The target surface considered here belongs to a CpXC domain-containing protein. It is made of several strands and adjoining loops, with hydrophobic side chains lying among charged and polar ones. The binder was a 125-residue nanobody.

Target sequence: MVKVKYKVACPFCKTQHESEIDMAYRKDKKFNVRKSNKNLHICKNEKCSKEFIVEIDSHGGVSSMPTKSAEKDGIFPWEMIVDGKIVSIEEN

Starting binder sequence: DVQLVESGGGLVNPGGSLRLSCAASGRTFSTYIMGWFRQAPGKEREFVVAIARLGYTDDAVSLEGRFTISRDNAKNTVYLQINSLRPEDTAVYYCASIEAGEILNIQSESSYSYWGQGTLVTVSS

Computed backbone of the complex, before any changes:
């Protein structure tokens, strides 16, 4: 397992977030996205407080997007994807 | 601070369907996320599916969409619909919950603070 630290903006209000997620590598050195690759965030900006998802793909791409629950407000996740980045990877 | 009670397990034929329920009692913010895990004989417990109070869902990719979760917030109950059952779905199914927080890894077992005692699903071969 490795600890992946990332930086990303809330897709709604653009407030910066930093966090971490434990991930595993596949044999081909890509991330194993079948086990753990998503964090659910509640935006720390109190005037926003919206849910959003951070997803890390097998190549280490970081994205934030609204949850599917935003569809009841007419917001589709694929319309508001914001790119983030990995800031460090540490072995556990 | 919350009790989770699963029901609906039993013996089913391959290809059949089954609906599990998990009723929560206690403080409602302790069930912000409700999810299902399963443990087959001799295997580690694995994530199946989860649902947030506001309707976000996430499911294990390996289950090919055969597991659907729904939630009745007024009853504080979640339902797991299992379709196209296979012998390898035989397991004890556990309901679990996470209270609200700023960051929630809903696929990770370690994120869940409250657990039910499980309900057995057996798929005949």
């Amino acid at each position: 397992m490795v600890k992946v630290k990332y930086k990303v903006a809330c897709p709604f209000c653009k407030t910066q977030h930093e966090s971490e997620i434990d991930m595993a590598y596949r044999k081909d050195k890509k991330f194993n996205v079948r086990k753990s690759n998503k964090n659910l965030h509640i935006c720390k900006n109190e005037k926003c407080s919206k849910e959003f998802i951070v997803e890390i793909d097998s190549h280490g791409g970081v994205s934030s997007m609204p949850t599917k629950s935003a569809e009841k407000d007419g917001i589709f996740p694929w319309e508001m994807i914001v790119d983030g980045k990995i800031v460090s990877i540490e072995e556990n | 601070d919350v009790q989770l009670v699963e029901s609906g397990g039993g013996l089913v034929n391959p290809g059949g369907s089954l609906r599990l329920s998990c009723a929560a009692s206690g403080r409602t913010f302790s069930t912000y996320i409700m999810g299902w895990f399963r443990q087959a004989p001799g295997k580690e417990r694995e994530f199946v599916v989860a649902i947030a109070r506001l309707g976000y869902t996430d499911d294990a990719v390996s289950l090919e969409g055969r597991f659907t979760i729904s939630r009745d917030n007024a009853k504080n109950t979640v339902y797991l619909q299992i379709n196209s059952l296979r012998p390898e779905d035989t397991a004890v199914y556990y309901c679990a919950s996470i209270e609200a927080g700023e960051i929630l890894n809903i696929q990770s077992e370690s994120s869940y603070s409250y657990w039910g005692q499980g309900t057995l699903v057996t798929v005949s071969s």

All structures and binding effects described here were computed, not measured. Residues are numbered sequentially along each chain, without an antibody numbering scheme. Every substitution was made in the binder, on the best design up to that point, called the template. The starting sequence, which could not be placed reliably on the target, was the first template.

The first design changed L to T at position 54 and Y to L at position 56, both in CDR2, and predicted binding was weaker. One side chain became more polar and the other lost its ring, but with neither binder reliably docked, no contact could explain the result.

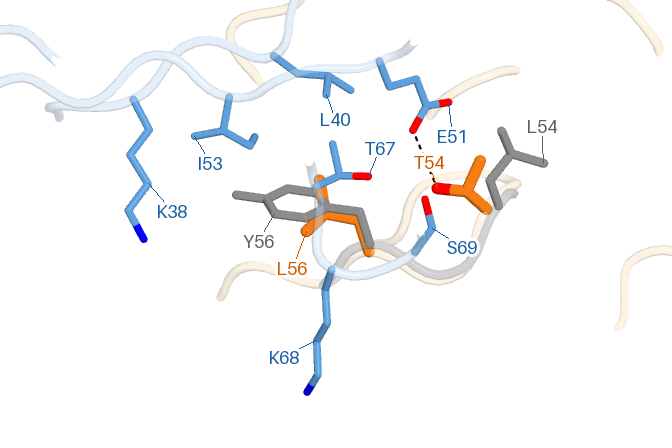
Y to L at 56 and L to T at 54 near target L40, E51 and I53, with old side chains gray, new ones orange and target residues blue. Each close-up shows one of several predicted models, with close polar atoms joined by dashes; the text goes by what most predictions agree on, which may be fewer bonds.

Changing Y to M at position 56 and D to E at position 58 was predicted to diminish binding. A flexible chain replaced the ring and the acid grew longer, while the binding mode remained uncertain.

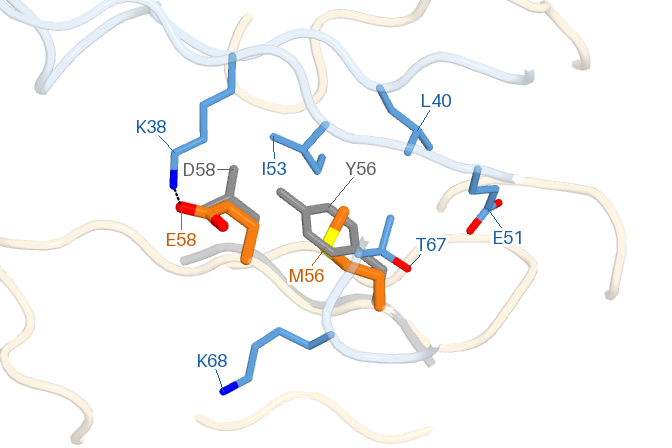
Y to M at 56 and D to E at 58, with target K38, L40 and I53.

The next design had D to W at position 58 and, in CDR3, G to W at 101 and I to Y at 103. It underperformed in silico. The added aromatic bulk produced no dependable pose, so the starting sequence remained the template.

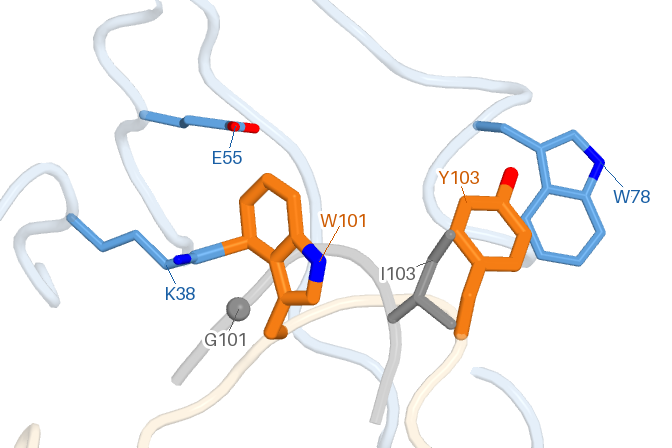
I to Y at 103 and G to W at 101, with the old binder overlaid on the new pose beside target K38, E55 and W78.

With E to L at position 102, L to Y at 104 and S to R at 111, all in CDR3, predicted binding was much stronger. A well-defined complex emerged. Binder L102 and Y104 formed backbone-to-backbone hydrogen bonds with target I42 and L40, respectively, much as neighboring strands pair in a sheet. Their side chains covered the same hydrophobic patch, the leucine resting on I42 and the tyrosine on both residues. Binder R111 had no persistent partner. Pairing reinforced by burial of nonpolar surface plausibly anchored the loop, though no single substitution could be credited. This design became the template.

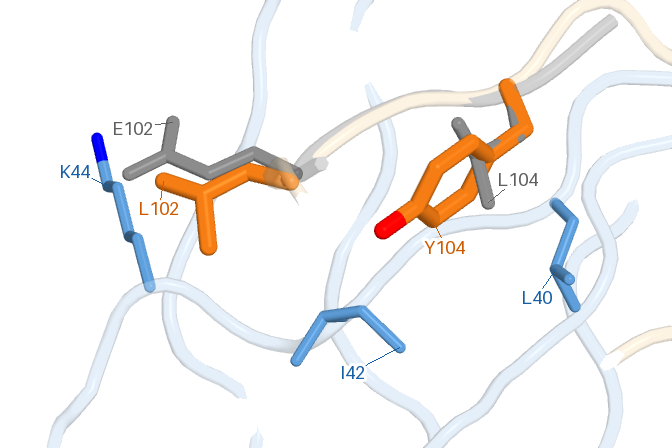
L to Y at 104 and E to L at 102, with target L40, I42 and K44.

Substituting Y to P at position 104 and Q to P at 107 was predicted to diminish binding sharply, and the defined pose disappeared. Binder Q107 had only grazed target K35, whereas Y104 had paired with target L40. Proline has no backbone NH to donate and restricts the chain's shape, so it probably disrupted that pairing.

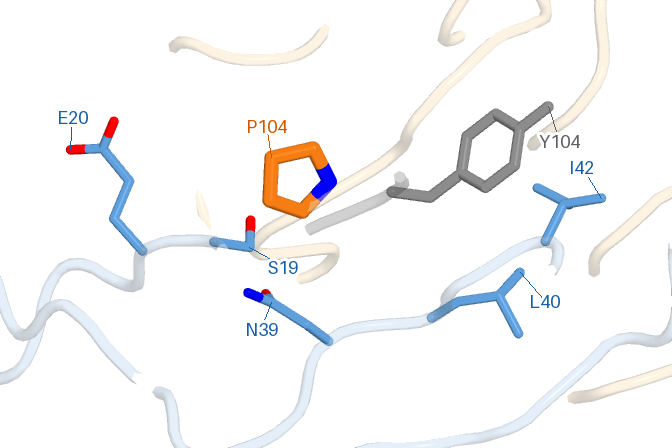
Y to P at 104, with target N39, L40 and I42.

A design with Y to K at position 56 and Y to S at 104 underperformed badly in silico and could not be docked reliably. Binder Y56 had lain against target L40, I53 and T67, so both tyrosines had shared L40. Neither a charged lysine nor a small serine seemed suited to covering this largely nonpolar surface.

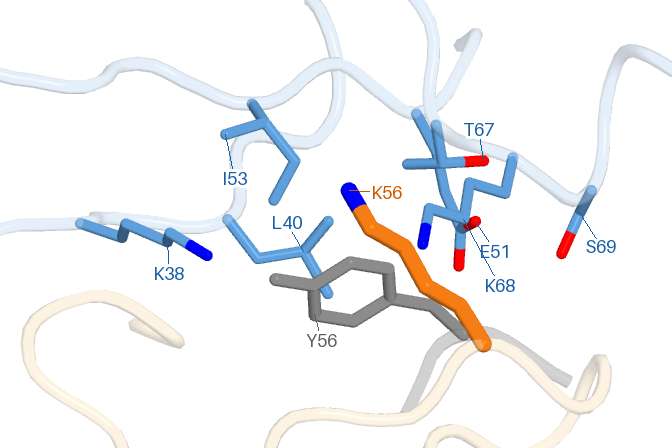
Y to K at 56, with the variant overlaid on the earlier pose near target L40, I53 and T67.

Predicted binding was also far weaker after Y to H at position 56 and I to L at 103. Binder H56 still met target L40, I53 and T67, and binder L103 still met target N39 and H41, although binder L54 lost a backbone hydrogen bond to target S69. Such similar contacts hardly explained so large a drop; perhaps the smaller, more polar ring covered its patch less well.

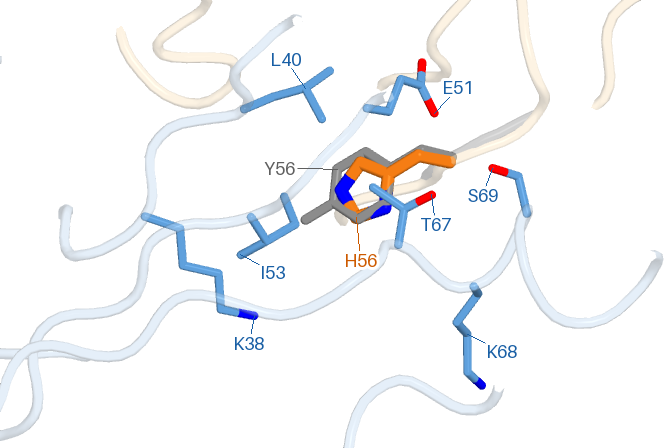
Y to H at 56, with target L40, I53, T67 and S69.

The pairing of I to M at position 33, in CDR1, with Y to M at 104 was predicted to diminish binding greatly, leaving no trustworthy pose. Binder I33 had merely brushed target L40, so suspicion fell on the loss of Y104. Methionine is hydrophobic but lacks a ring's broad, rigid face.

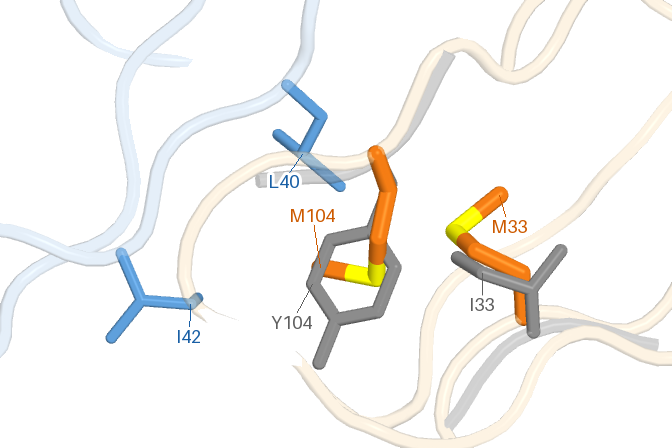
Y to M at 104 and I to M at 33, with target L40 and I42.

Next came L to E at position 102, Y to P at 104 and N to G at 105, which gave much weaker predicted binding. The binder again lacked a settled position. Besides altering both residues that paired with the target strand, this design removed binder N105, which had touched target I21 and hydrogen-bonded to target S36.

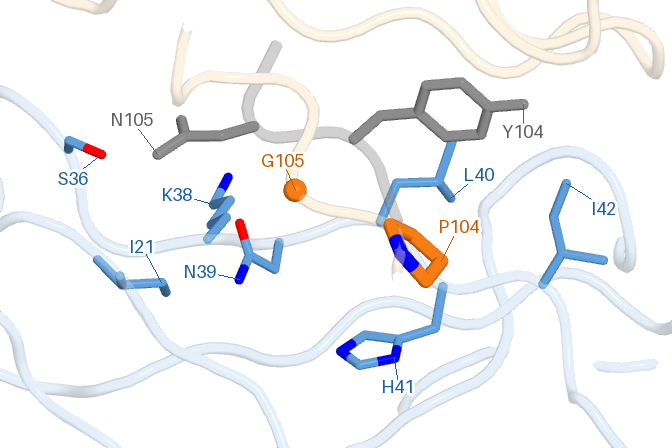
Y to P at 104 and N to G at 105, with target I21, S36, L40 and I42.

The design carrying L to S at position 54 and I to T at 103 outperformed the template in silico. Binder L54 had pressed against target E51 and made a backbone hydrogen bond to target S69; serine instead hydrogen-bonded to E51, plausibly a better match for an acid. Binder T103 kept the packing on target N39 and H41 while adding a hydroxyl beside these polar residues. Elsewhere, binder L102 reached target K44, binder N105 bonded to the backbone of target D22, and binder Q107 met target S36, though binder Y104 drew away from target I42. Both substitutions were carried forward.

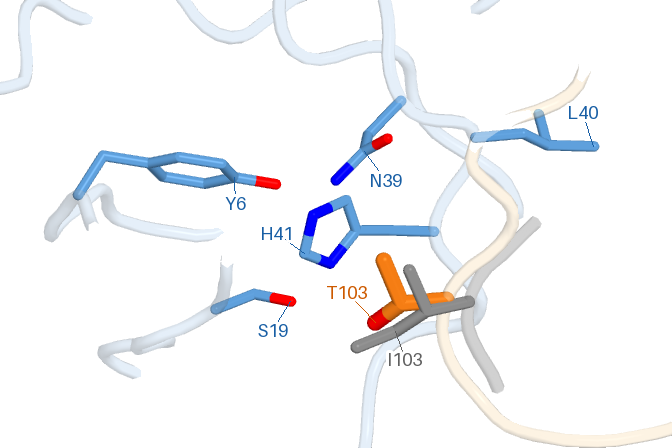
I to T at 103, with target S19, N39 and H41.

Changing S to G at position 54, T to D at 103 and R to F at 111 was predicted to diminish binding. Binder G54 bonded through its backbone to target E51 and S69, and binder D103 bonded to target S19 while leaving N39. In the template, binder R111 had by now formed salt bridges with target E20 and D22, which phenylalanine could not replace. Binder Y104 regained target I42, but L102 lost its packing there, and the losses apparently outweighed the gains.

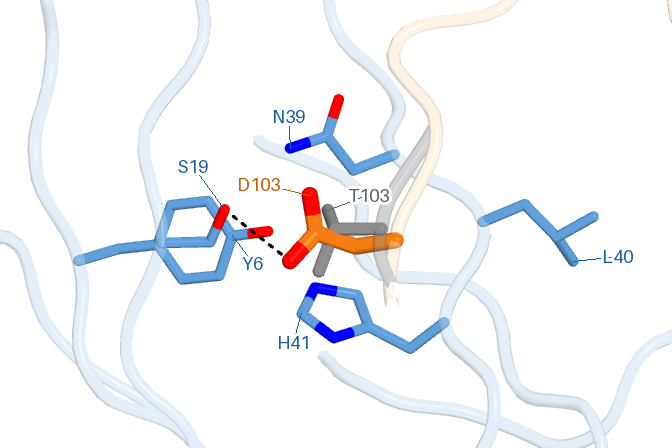
T to D at 103, with target S19, N39 and H41.

With L to E at position 102 and R to E at 111, predicted binding was essentially unchanged, and the template was retained. Binder E102 kept the backbone bond to target I42 but not the packing on I42 and K44. The salt bridges from position 111 vanished, as did hydrogen bonds from binder N105 and S108 to target D22. The contacts did not explain this tolerance, which suggested that neither original side chain was essential.

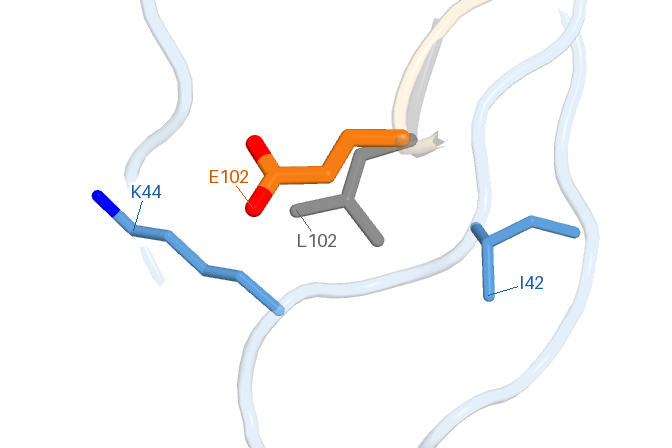
L to E at 102, with target I42 and K44.

Combining Y to I at position 32, in CDR1, with R to E at 111 made predicted binding far weaker. Binder Y32 had rested on target I42 and hydrogen-bonded to target E51, while isoleucine held no lasting contact. The bonds to target D22 were lost again. Since the change at 111 had been tolerated in the previous design, the missing tyrosine was the likelier cause.

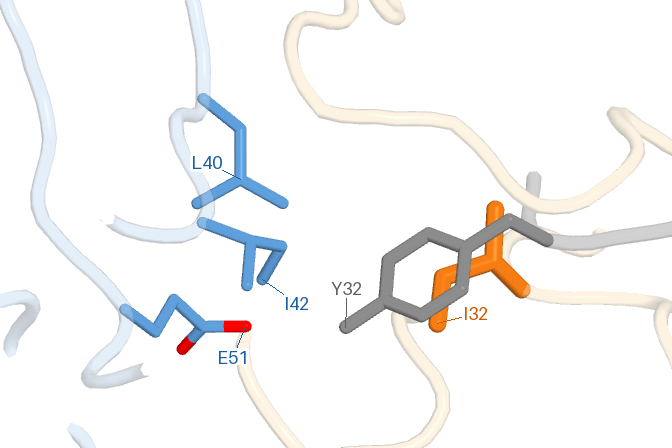
Y to I at 32, with target L40, I42 and E51.

A design with Y to V at position 56 and S to N at 108 underperformed by a wide margin in silico, and its placement became uncertain. Valine was probably too short to span target L40, I53 and T67 as the tyrosine had. The loss of binder S108, which had hydrogen-bonded to target D22, may also have contributed.

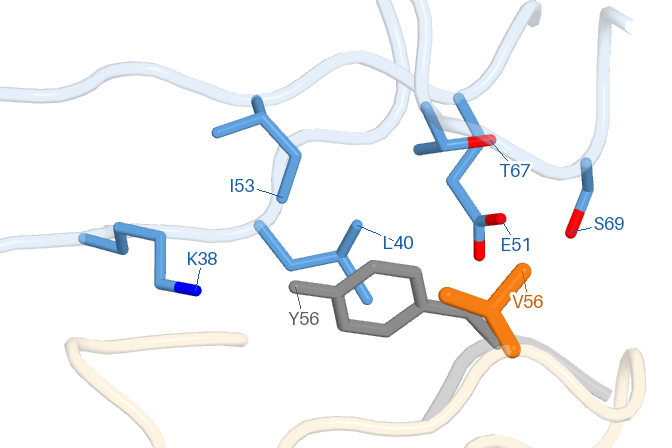
Y to V at 56, with the variant overlaid on the earlier pose near target L40, I53 and T67.

Substituting N to Q at position 105 and S to R at 108 was predicted to boost binding. The longer Q105 kept the asparagine's contacts with target I21, D22 and S36, added packing on the latter two, and made a backbone hydrogen bond to target N39. Binder R108 replaced the serine's hydrogen bond to D22 with a salt bridge and also lay against target M1. Binder R111 let go of target E20. Greater reach and complementary charge likely helped together, and this design became the template.

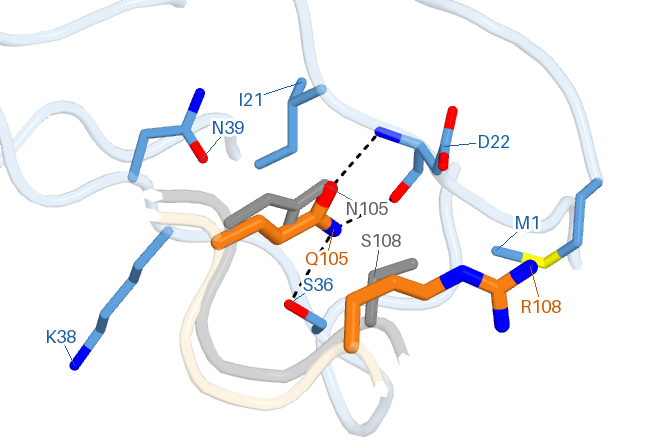
N to Q at 105 and S to R at 108, with target M1, I21, D22, S36 and N39.

After Y to D at position 104, Q to Y at 105 and I to Y at 106, predicted binding was much weaker and no reliable pose remained. An acid replaced the ring that had covered target L40 and I42, the glutamine's hydrogen-bonding amide was gone, and binder I106, another partner of L40, became bulkier. Any of these could have unseated the loop.

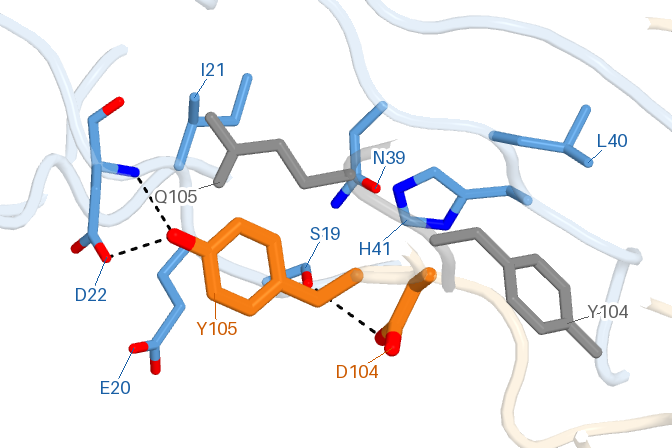
Q to Y at 105 and Y to D at 104, with target I21, D22, N39 and L40.

The design with L to R at position 102, Y to L at 104 and R to S at 111 fell far below the template in silico. Both backbone bonds to the target strand survived, and binder R102 gained contacts with target K44 and the backbone of C43. However, neither R102 nor L104 packed on target I42, binder S111 lacked the salt bridge to target D22, and binder Q105 lost its hydrogen bonds to target S36 and N39. Backbone pairing alone appeared insufficient.

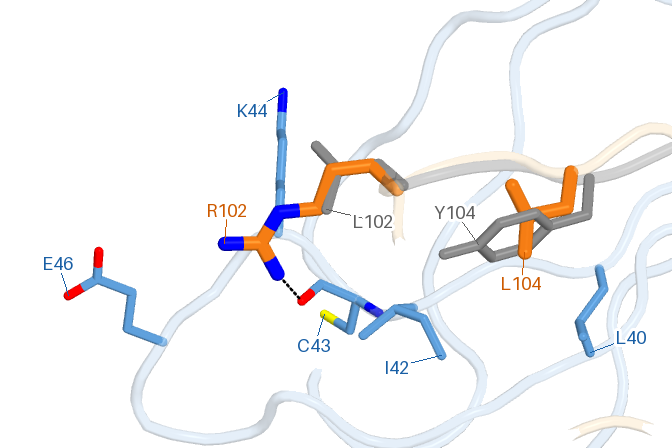
L to R at 102 and Y to L at 104, with target L40, I42, C43 and K44.

The best design overall was therefore the template that had acquired Q105 and R108, along with the earlier S54, L102, T103, Y104 and R111. Its interface was modelled with confidence, and its predicted binding was far stronger than that of the starting sequence.

Final binder sequence: DVQLVESGGGLVNPGGSLRLSCAASGRTFSTYIMGWFRQAPGKEREFVVAIARSGYTDDAVSLEGRFTISRDNAKNTVYLQINSLRPEDTAVYYCASIEAGLTYQIQRESRYSYWGQGTLVTVSS

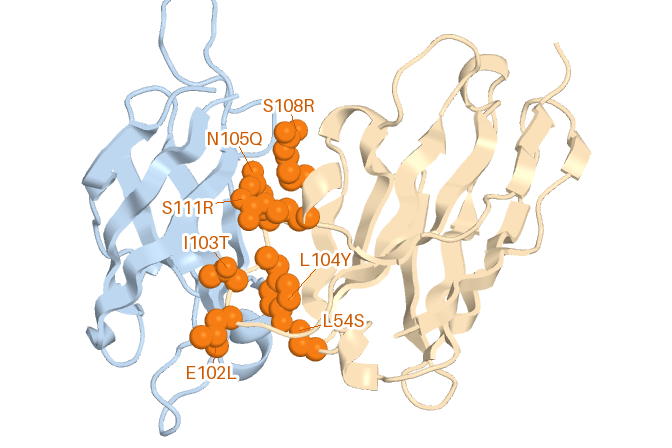
The final complex, with the target pale blue, the binder pale orange and side chains differing from the start as orange spheres.

The predictions favored a binder whose backbone at 102 and 104 paired with target I42 and L40, with tyrosines covering the surrounding hydrophobic surface: Y104 on L40 and I42, Y56 on L40, I53 and T67, and Y32 bonding to E51. Binder I106 added further cover for L40. Around this core they favored small hydroxyl side chains at 54 and 103, facing target E51 and H41, a long amide at 105 reaching target D22 and S36, and arginine at 108 against D22. The side chains at 102 and 111 appeared more negotiable. These preferences were inferred from combined substitutions, but the most consistent things to avoid were proline in the pairing segment and the loss of any of the three tyrosines, since every design that replaced one was predicted to bind more weakly.